# Reshaping a nanobody's loops against a small helical protein

A lone tryptophan, the only one in its chain, sits on a helix of coiled-coil-helix-coiled-coil-helix domain-containing protein 7 from Diptera. That protein is our target, and the binder is a 125-residue nanobody. Every structure and binding outcome here comes from computer prediction, not from a laboratory measurement.

Target sequence: MPRNPDAEKDNPCLKEQELSYKCLNKNNFNREACEVYFANYKNCKDFWHKIRSDRRSKGIAPYLPPVEEREAIKAEYMKSKPKQ

Starting nanobody: DVQLVESGGGLVQAGGSLRLSCAASGFTLSNTFMYWGRQAPGKGREWVSGISWFENFKAYASSVKGRFTISRDNAKNTLYLQMNNLKPEDTALYYCAKEDFTYSDERELNDKEYWGQGTQVTVSS

Here is the predicted structure of the unmutated complex.
Amino acid sequence: MPRNPDAEKDNPCLKEQELSYKCLNKNNFNREACEVYFANYKNCKDFWHKIRSDRRSKGIAPYLPPVEEREAIKAEYMKSKPKQ
Amino acid sequence: DVQLVESGGGLVQAGGSLRLSCAASGFTLSNTFMYWGRQAPGKGREWVSGISWFENFKAYASSVKGRFTISRDNAKNTLYLQMNNLKPEDTALYYCAKEDFTYSDERELNDKEYWGQGTQVTVSS
């Protein structure tokens, strides 16, 4: 992958996207396993879309949170997800 | 140190149930891709079930769908596999695995897989 120092700034799901690409490039096909990676990437995009939409409705710019805030926002979301 | 320790295997009759546990240490389950795999004697590894960390999306191999349920308990840092209606074909060494992607400000993405030693499940007819 070409390096892009600004990619993380604009793509909060870069890690999840890279995981999806790596699953596609493995020589052992396991389509069902790749579905987990694809779903994780889609869910990541849906999550940050919701965050952007909420911040837009409240007038909190930048609508996509800065890189340094993102782990805290994800951690708060994860806190609300106890066992099943 | 990343360590994965499976337990809960054993001998069970066809139609029975088992619950496998995977105790994780050295990392936090809540930010990791986790899956169960199995290997029958003389066969290659088979992916069984995986769980995403966003929204707890769960996926299953077609051979176990409807019978097996993957879950995790982040407070106990433990991954589970509930196996119901077991069949002799489910006989295998079951292992949990993580794929580790470290994405730090200082480093490029690191891809590394870890898996445990496994727990034996034997289903008699």
């Amino acid at each position: 992958m070409p390096r892009n120092p600004d990619a993380e700034k604009d793509n909060p799901c870069l890690k999840e996207q890279e995981l999806s690409y790596k699953c596609l490039n493995k020589n052992n096909f396991n389509r069902e396993a790749c579905e987990v990676y694809f779903a994780n990437y889609k869910n990541c995009k849906d999550f940050w879309h919701k965050i952007r939409s909420d911040r837009r409705s409240k007038g909190i710019a930048p609508y996509l949170p800065p890189v340094e805030e993102r782990e805290a926002i994800k951690a708060e979301y994860m806190k609300s997800k106890p066992k099943q | 140190d990343v360590q994965l320790v499976e337990s809960g295997g054993g001998l069970v009759q066809a139609g029975g149930s088992l619950r496998l546990s995977c105790a994780a240490s050295g990392f936090t389950l809540s930010n990791t891709f986790m899956y169960w795999g199995r290997q029958a004697p003389g066969k290659g590894r088979e992916w069984v079930s995986g769980i995403s960390w966003f929204e707890n999306f769960k996926a299953y191999a077609s051979s176990v769908k409807g019978r097996f349920t993957i879950s995790r308990d982040n407070a106990k840092n433990t991954l589970y596999l509930q196996m119901n209606n077991l069949k002799p074909e489910d006989t295998a060494l079951y292992y949990c695995a993580k794929e580790d992607f470290t994405y730090s400000d200082e480093r490029e993405l690191n891809d590394k897989e870890y898996w445990g030693q496994g727990t034996q499940v034997t289903v008699s007819s």

Numbering is sequential along each chain, not by an antibody scheme, and CDR1, CDR2 and CDR3 are the nanobody's binding loops. Each trial modifies the best design so far, called the current lead. At first that is the starting nanobody, which cannot be placed reliably on the target.

## S52->H + E113->Y

Should S52->H + E113->Y be considered a gain-of-binding variant? No, it is predicted to lose binding. Rings replace a small serine in CDR2 and an acidic residue in CDR3. Neither design has a dependable position on the target, so contacts cannot explain the loss.

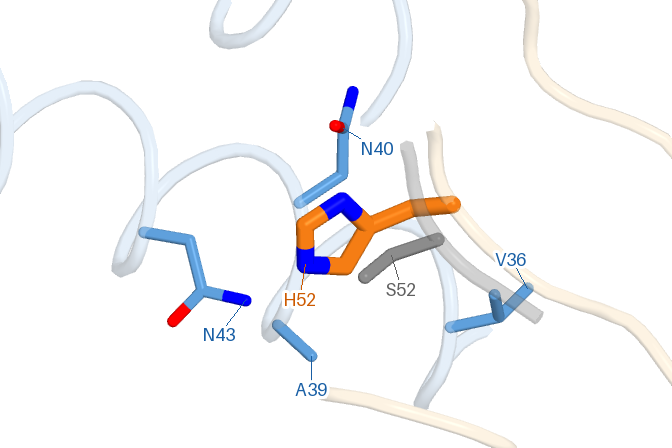
S52->H near target V36, A39, N40 and N43, with the old side chain gray, the new one orange and target residues blue. Only one of the repeated predictions is pictured each time, with dashes for its possible hydrogen bonds; the discussion ignores those that don't recur across predictions.

## F57->L + Y103->F

Does F57->L + Y103->F sacrifice binding strength? Yes, predicted strength falls. CDR2 gives up an aromatic ring and CDR3 a hydroxyl group, but with the complex still uncertain, neither can be tied to a lost interaction.

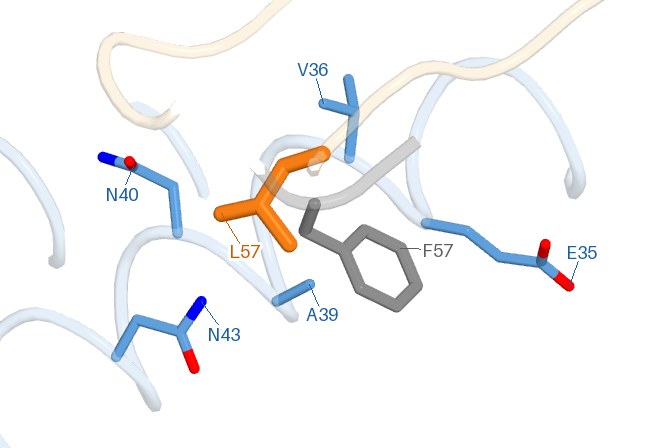
F57->L beside target E35, V36 and A39.

## G50->I + S52->L

Should G50->I + S52->L be avoided? Yes, computed binding drops. Two small CDR2 residues become bulky and hydrophobic. They may crowd the loop, though there is no trustworthy structure of the complex to check this against.

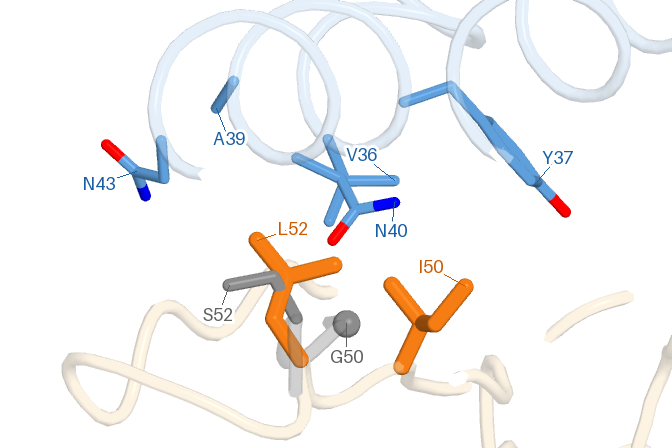
G50->I + S52->L near target V36, Y37 and N40.

## F54->T + E55->M

Which word fits binding after F54->T + E55->M: stronger or weaker? Weaker, by prediction. CDR2 loses a large ring and the negative charge next to it, and where the nanobody sits remains unresolved.

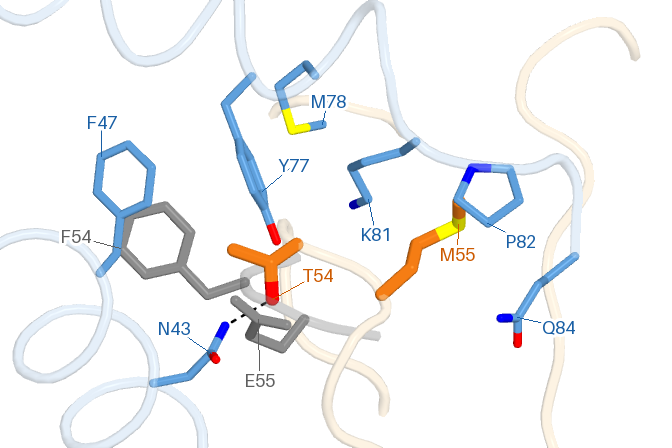
F54->T + E55->M with target N43, F47, Y77, M78 and K81.

## F54->T + F101->V

Does F54->T + F101->V count as a gain-of-binding variant? No, it loses modelled binding. Phenylalanines in CDR2 and CDR3 give way to short, branched side chains. Less surface for packing is a plausible cost, but no reliable contacts confirm it.

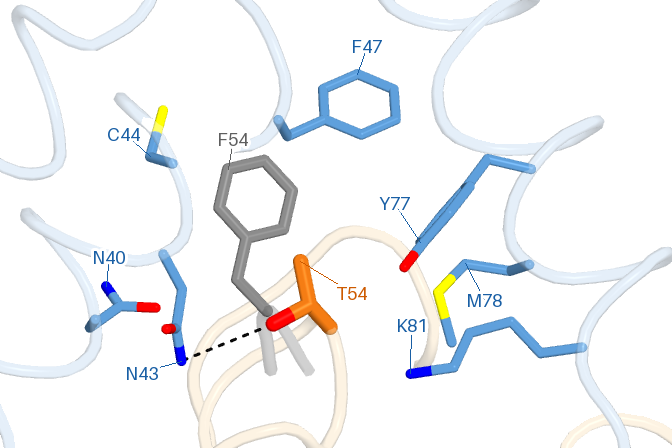
F54->T with target N40, N43, C44, F47 and M78.

## F101->Y + E108->S

Is binding strength sacrificed with F101->Y + E108->S? No, predicted strength is roughly preserved. CDR3 gains a hydroxyl on one ring and sheds a negative charge, yet the nanobody still finds no convincing placement. The starting design remains the current lead.

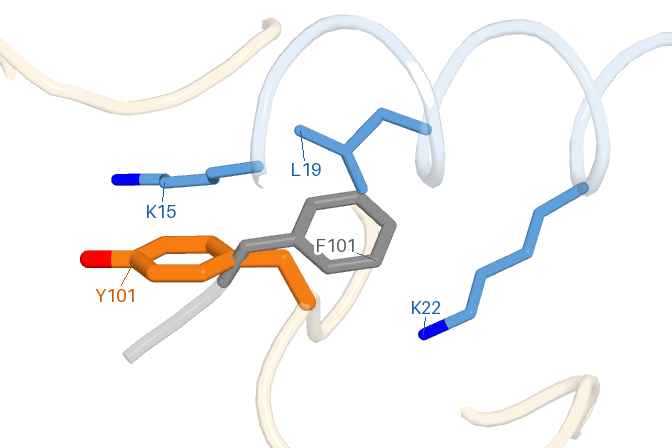
F101->Y near target K15, L19 and K22.

## W53->Y + F101->Y

Should W53->Y + F101->Y be avoided? No, it boosts predicted binding greatly and becomes the current lead.

The nanobody now has a credible position on the target. In CDR2, Y53 lies against target E16 and N40 and hydrogen-bonds to both, while its backbone also bonds to N40. In CDR3, Y101 rests against target K15 and L19.

Tyrosine offers a ring for packing and a hydroxyl that can donate or accept hydrogen bonds, which plausibly suits a spot between a glutamate and an asparagine. F101->Y also appeared in the previous, neutral trial, hinting that position 53 matters more, although neither change is tested alone.

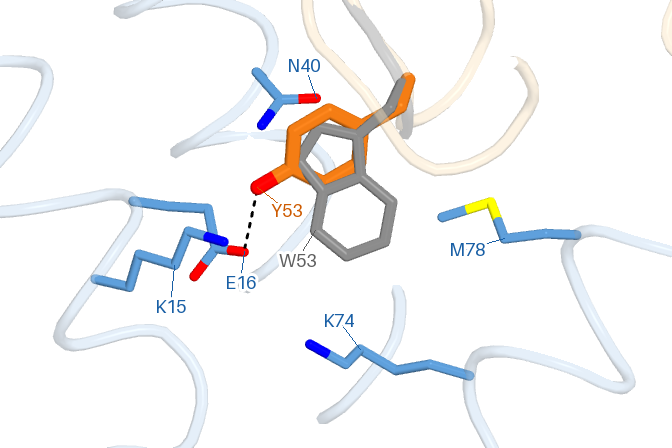
W53->Y among target K15, E16, N40, K74 and M78.

## Y53->W + S104->D

Stronger or weaker: how does Y53->W + S104->D bind? Much weaker, in the prediction. The restored tryptophan still touches target E16 and N40, but the hydrogen bonds to them disappear. Binder position 104, in CDR3, has no consistent contact as either serine or aspartate.

A new salt bridge from binder D111 to target K26 does not make up the difference. The likeliest reading is that position 53 needs tyrosine's hydrogen bonding as well as a ring, though the added charge at 104 could contribute.

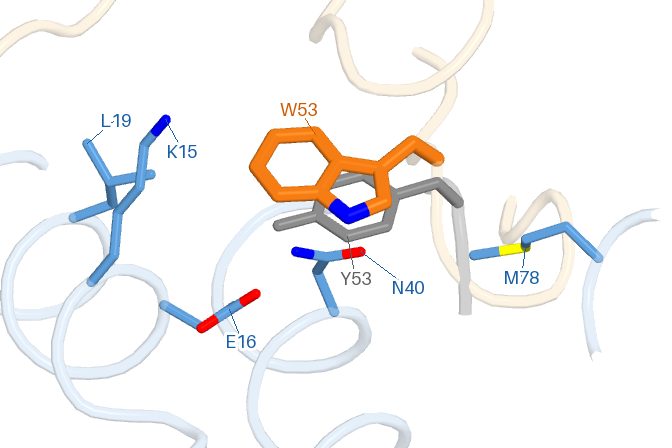
Y53->W beside target E16, L19 and N40.

## F33->W + I51->W

Is F33->W + I51->W a gain-of-binding variant? No, it suffers a large predicted loss. In the current lead, F33 of CDR1 nestles among target L19, V36, Y37 and N40, while I51 of CDR2 only grazes V36. With both tryptophans, the placement becomes unreliable. Excess bulk is a reasonable suspect, either at the interface or within the nanobody itself.

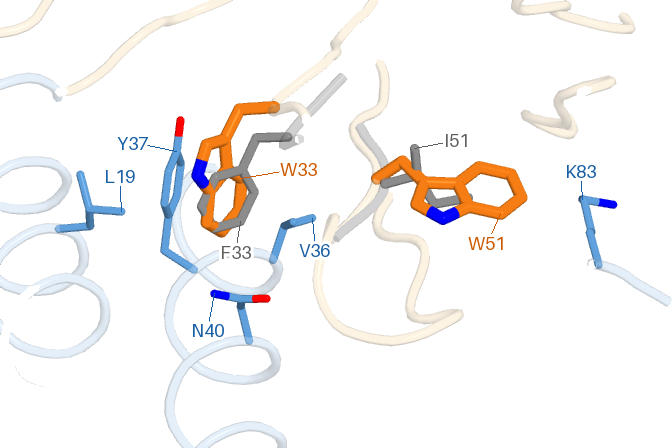
F33->W + I51->W with target L19, V36, Y37 and N40.

## F54->G + D111->G

Does F54->G + D111->G sacrifice binding strength? Yes, computed strength falls sharply. Binder F54 reaches across target N40, N43, C44, F47, K74 and M78, and its backbone hydrogen-bonds to N40 and N43. In CDR3, D111 forms a salt bridge with target K22.

The glycines remove both side chains and may loosen the loops, and the variant no longer docks convincingly. Either change could be responsible.

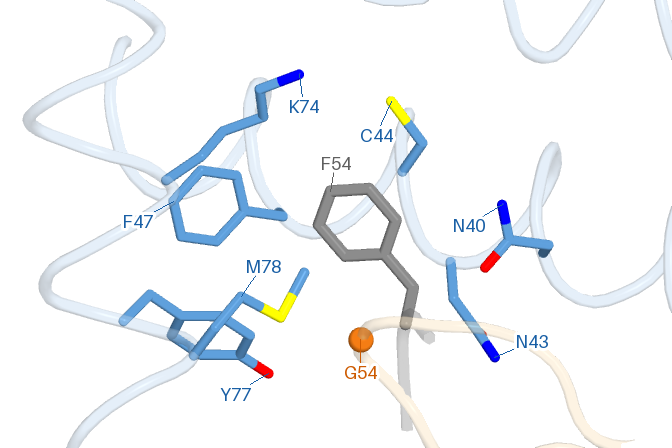
F54->G, with the variant laid onto the earlier design's pose, near target N43, C44, F47, K74 and M78.

## S52->E + F57->P

Is S52->E + F57->P one to avoid? Yes, expected binding drops steeply. Binder S52 simply touches target N40, whereas E52 hydrogen-bonds to it and also reaches V36. Binder F57 covers target E35, V36 and A39, and proline there trades E35 for N40.

Meanwhile, binder Y53 loses a hydrogen bond to target N40, and binder F33 parts from target L19 and N40. The longer glutamate or the rigid proline may disturb its neighbours, so a new hydrogen bond need not mean a better interface.

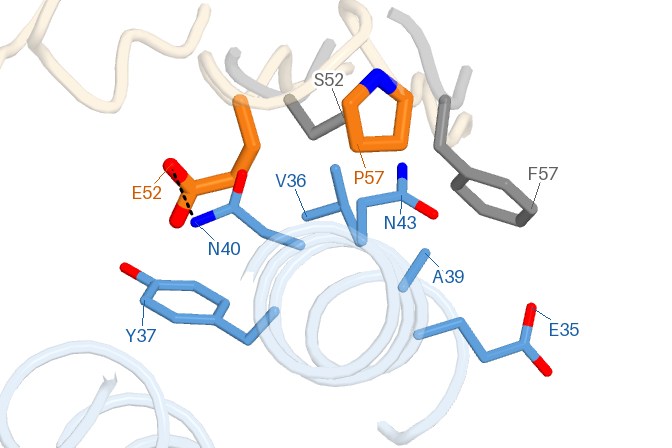
S52->E + F57->P along target E35, V36, A39 and N40.

## F57->I + K58->S

Pick the word for binding with F57->I + K58->S: stronger or weaker? Far weaker, as modelled. Isoleucine keeps the contact with target A39 but not those with E35 and V36, suggesting that a broad ring covers this helix face better. Its CDR2 neighbour at position 58 merely brushes target Q84 before and V36 after.

Further away, binder Y103 loses touch with target R3. The salt bridge from binder D111 to target K26 appears again, without rescuing the design.

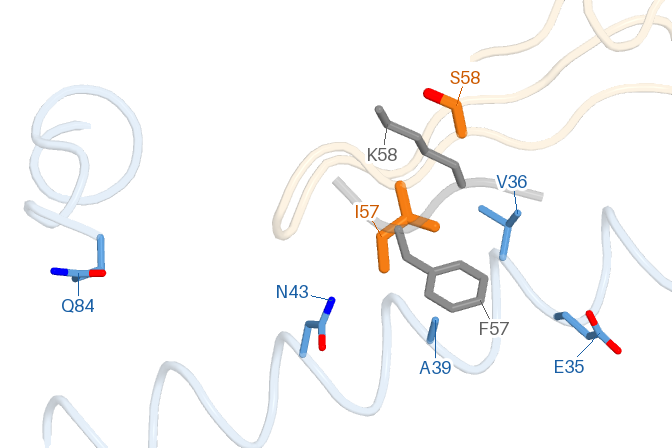
F57->I + K58->S with target E35, V36, A39 and Q84.

## F33->I + F54->Y

Should F33->I + F54->Y be considered a gain-of-binding variant? Yes, it gains predicted binding, and both changes pass into the current lead.

Binder Y54 keeps the phenylalanine's packing and backbone hydrogen bonds, adds contact with target E16, and hydrogen-bonds to the target's lone tryptophan, W48. The smaller I33 of the binder stays against target Y37 and N40 but lets go of L19 and V36. In CDR3, Y101 now touches and hydrogen-bonds to target E18.

The hydroxyl at position 54 is an attractive explanation, since it adds a polar bond without giving up the ring. However, I33 may also help the loops settle, so the credit belongs to the pair.

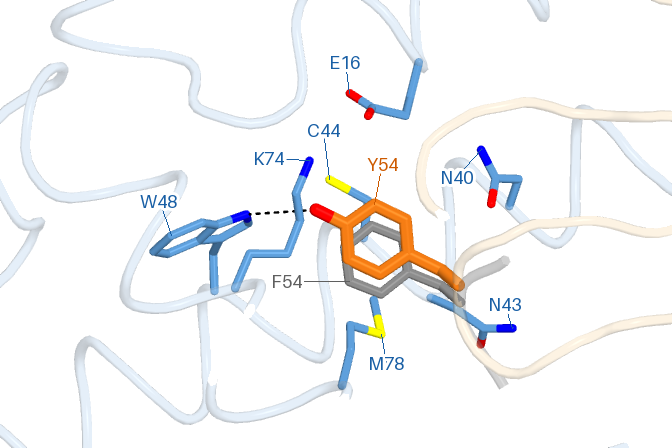
F54->Y among target E16, N40, N43, C44, W48, K74 and M78.

## Y54->G + Y103->F

Does Y54->G + Y103->F give up binding strength? Yes, a great deal is predicted to go. Glycine removes the ring that spans target C44, F47 and M78, along with the bond to W48. Binder Y103, which leans on target R3, loses only its hydroxyl. No dependable complex remains, and position 54 is the likelier cause because its change is so much more drastic.

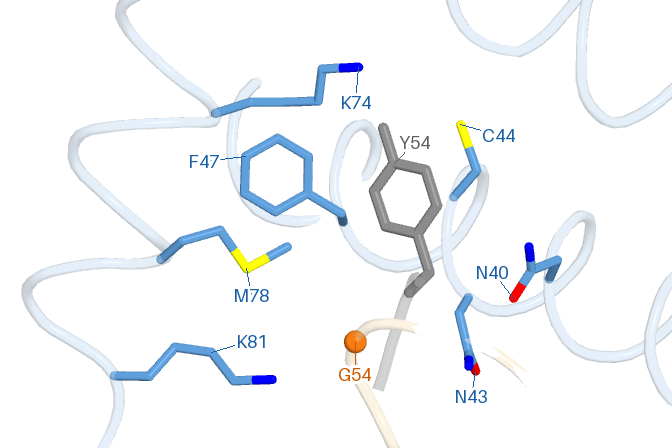
Y54->G near target N40, C44, F47, K74 and M78.

## I33->Y + R107->W

Should I33->Y + R107->W be avoided? Yes, modelled binding drops. Binder Y33 regains target L19 and V36, and hydrogen-bonds to N40 and the backbone of Y37. In CDR3, R107 lies against target P2 and R3, whereas W107 meets P5 instead.

Elsewhere, the backbone of binder L109 gains a hydrogen bond to target K22, while binder Y101 loses its bond to target E18. With gains and losses mixed, the contacts do not clearly explain the drop.

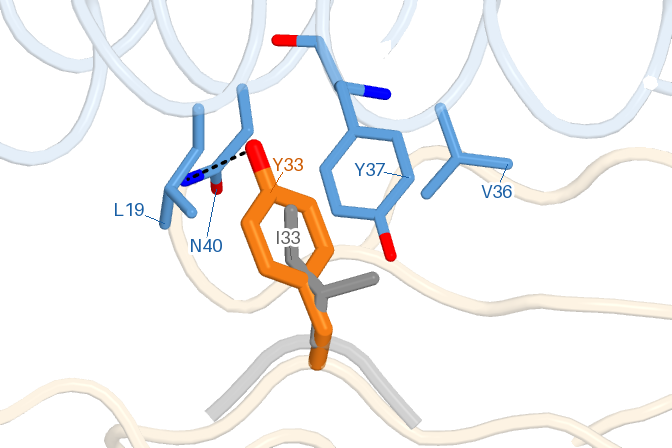
I33->Y facing target L19, V36, Y37 and N40.

## Y54->K + E55->G

Is binding stronger or weaker with Y54->K + E55->G? Much weaker, according to the prediction. A flexible, charged lysine replaces the broadly packed ring at binder position 54. Glycine erases the side chain of binder E55, which touches target N43, hydrogen-bonds to Y77 and forms a salt bridge with K81. The variant cannot be placed with confidence, probably because CDR2 loses neighbouring anchors together.

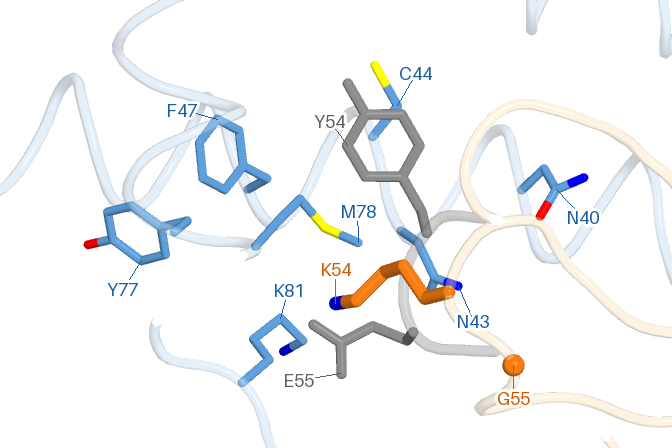
Y54->K + E55->G with target N43, F47, Y77, M78 and K81.

## The resulting design

The best design overall carries F33->I + W53->Y + F54->Y + F101->Y. It is predicted to bind far better than the starting nanobody, although confidence in its modelled interface is only moderate.

Final sequence: DVQLVESGGGLVQAGGSLRLSCAASGFTLSNTIMYWGRQAPGKGREWVSGISYYENFKAYASSVKGRFTISRDNAKNTLYLQMNNLKPEDTALYYCAKEDYTYSDERELNDKEYWGQGTQVTVSS

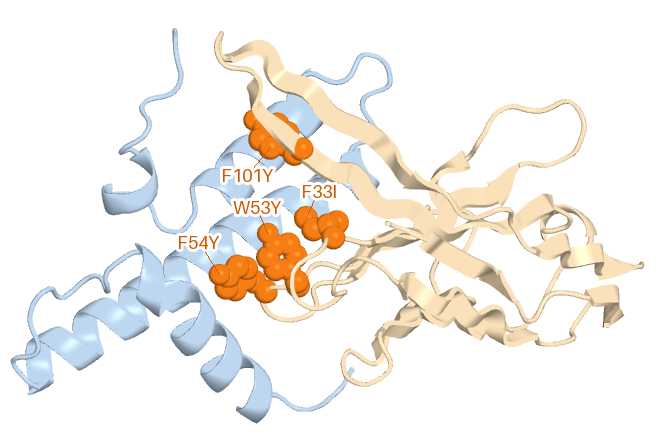
The whole final complex, with the target pale blue, the binder pale orange and the side chains that differ from the start as orange spheres.

## What this target wants from a binder

The predictions favor an interface carried by CDR2 and centered on target N40. They prefer tyrosine at binder position 53, bonding to target E16 and N40, and an aromatic ring at 54, where tyrosine also reaches target W48. Around these, the favored design keeps a small serine at 52, a glutamate at 55 facing target Y77 and K81, and a phenylalanine at 57 across target E35, V36 and A39.

The other loops lend support. Binder I33 sits against target Y37 and N40, binder Y101 meets target E18 and L19, and the binder's acidic E99 and D111 pair with target K26 and K22 respectively.

Because changes came in pairs, the warnings about single positions are inferences. The predictions disfavor removing the ring at binder position 54 or 57, enlarging 52, placing tryptophan at 53, or putting tyrosine or tryptophan at 33. They favor hydroxyl groups that add hydrogen bonds while leaving CDR2's aromatic packing intact.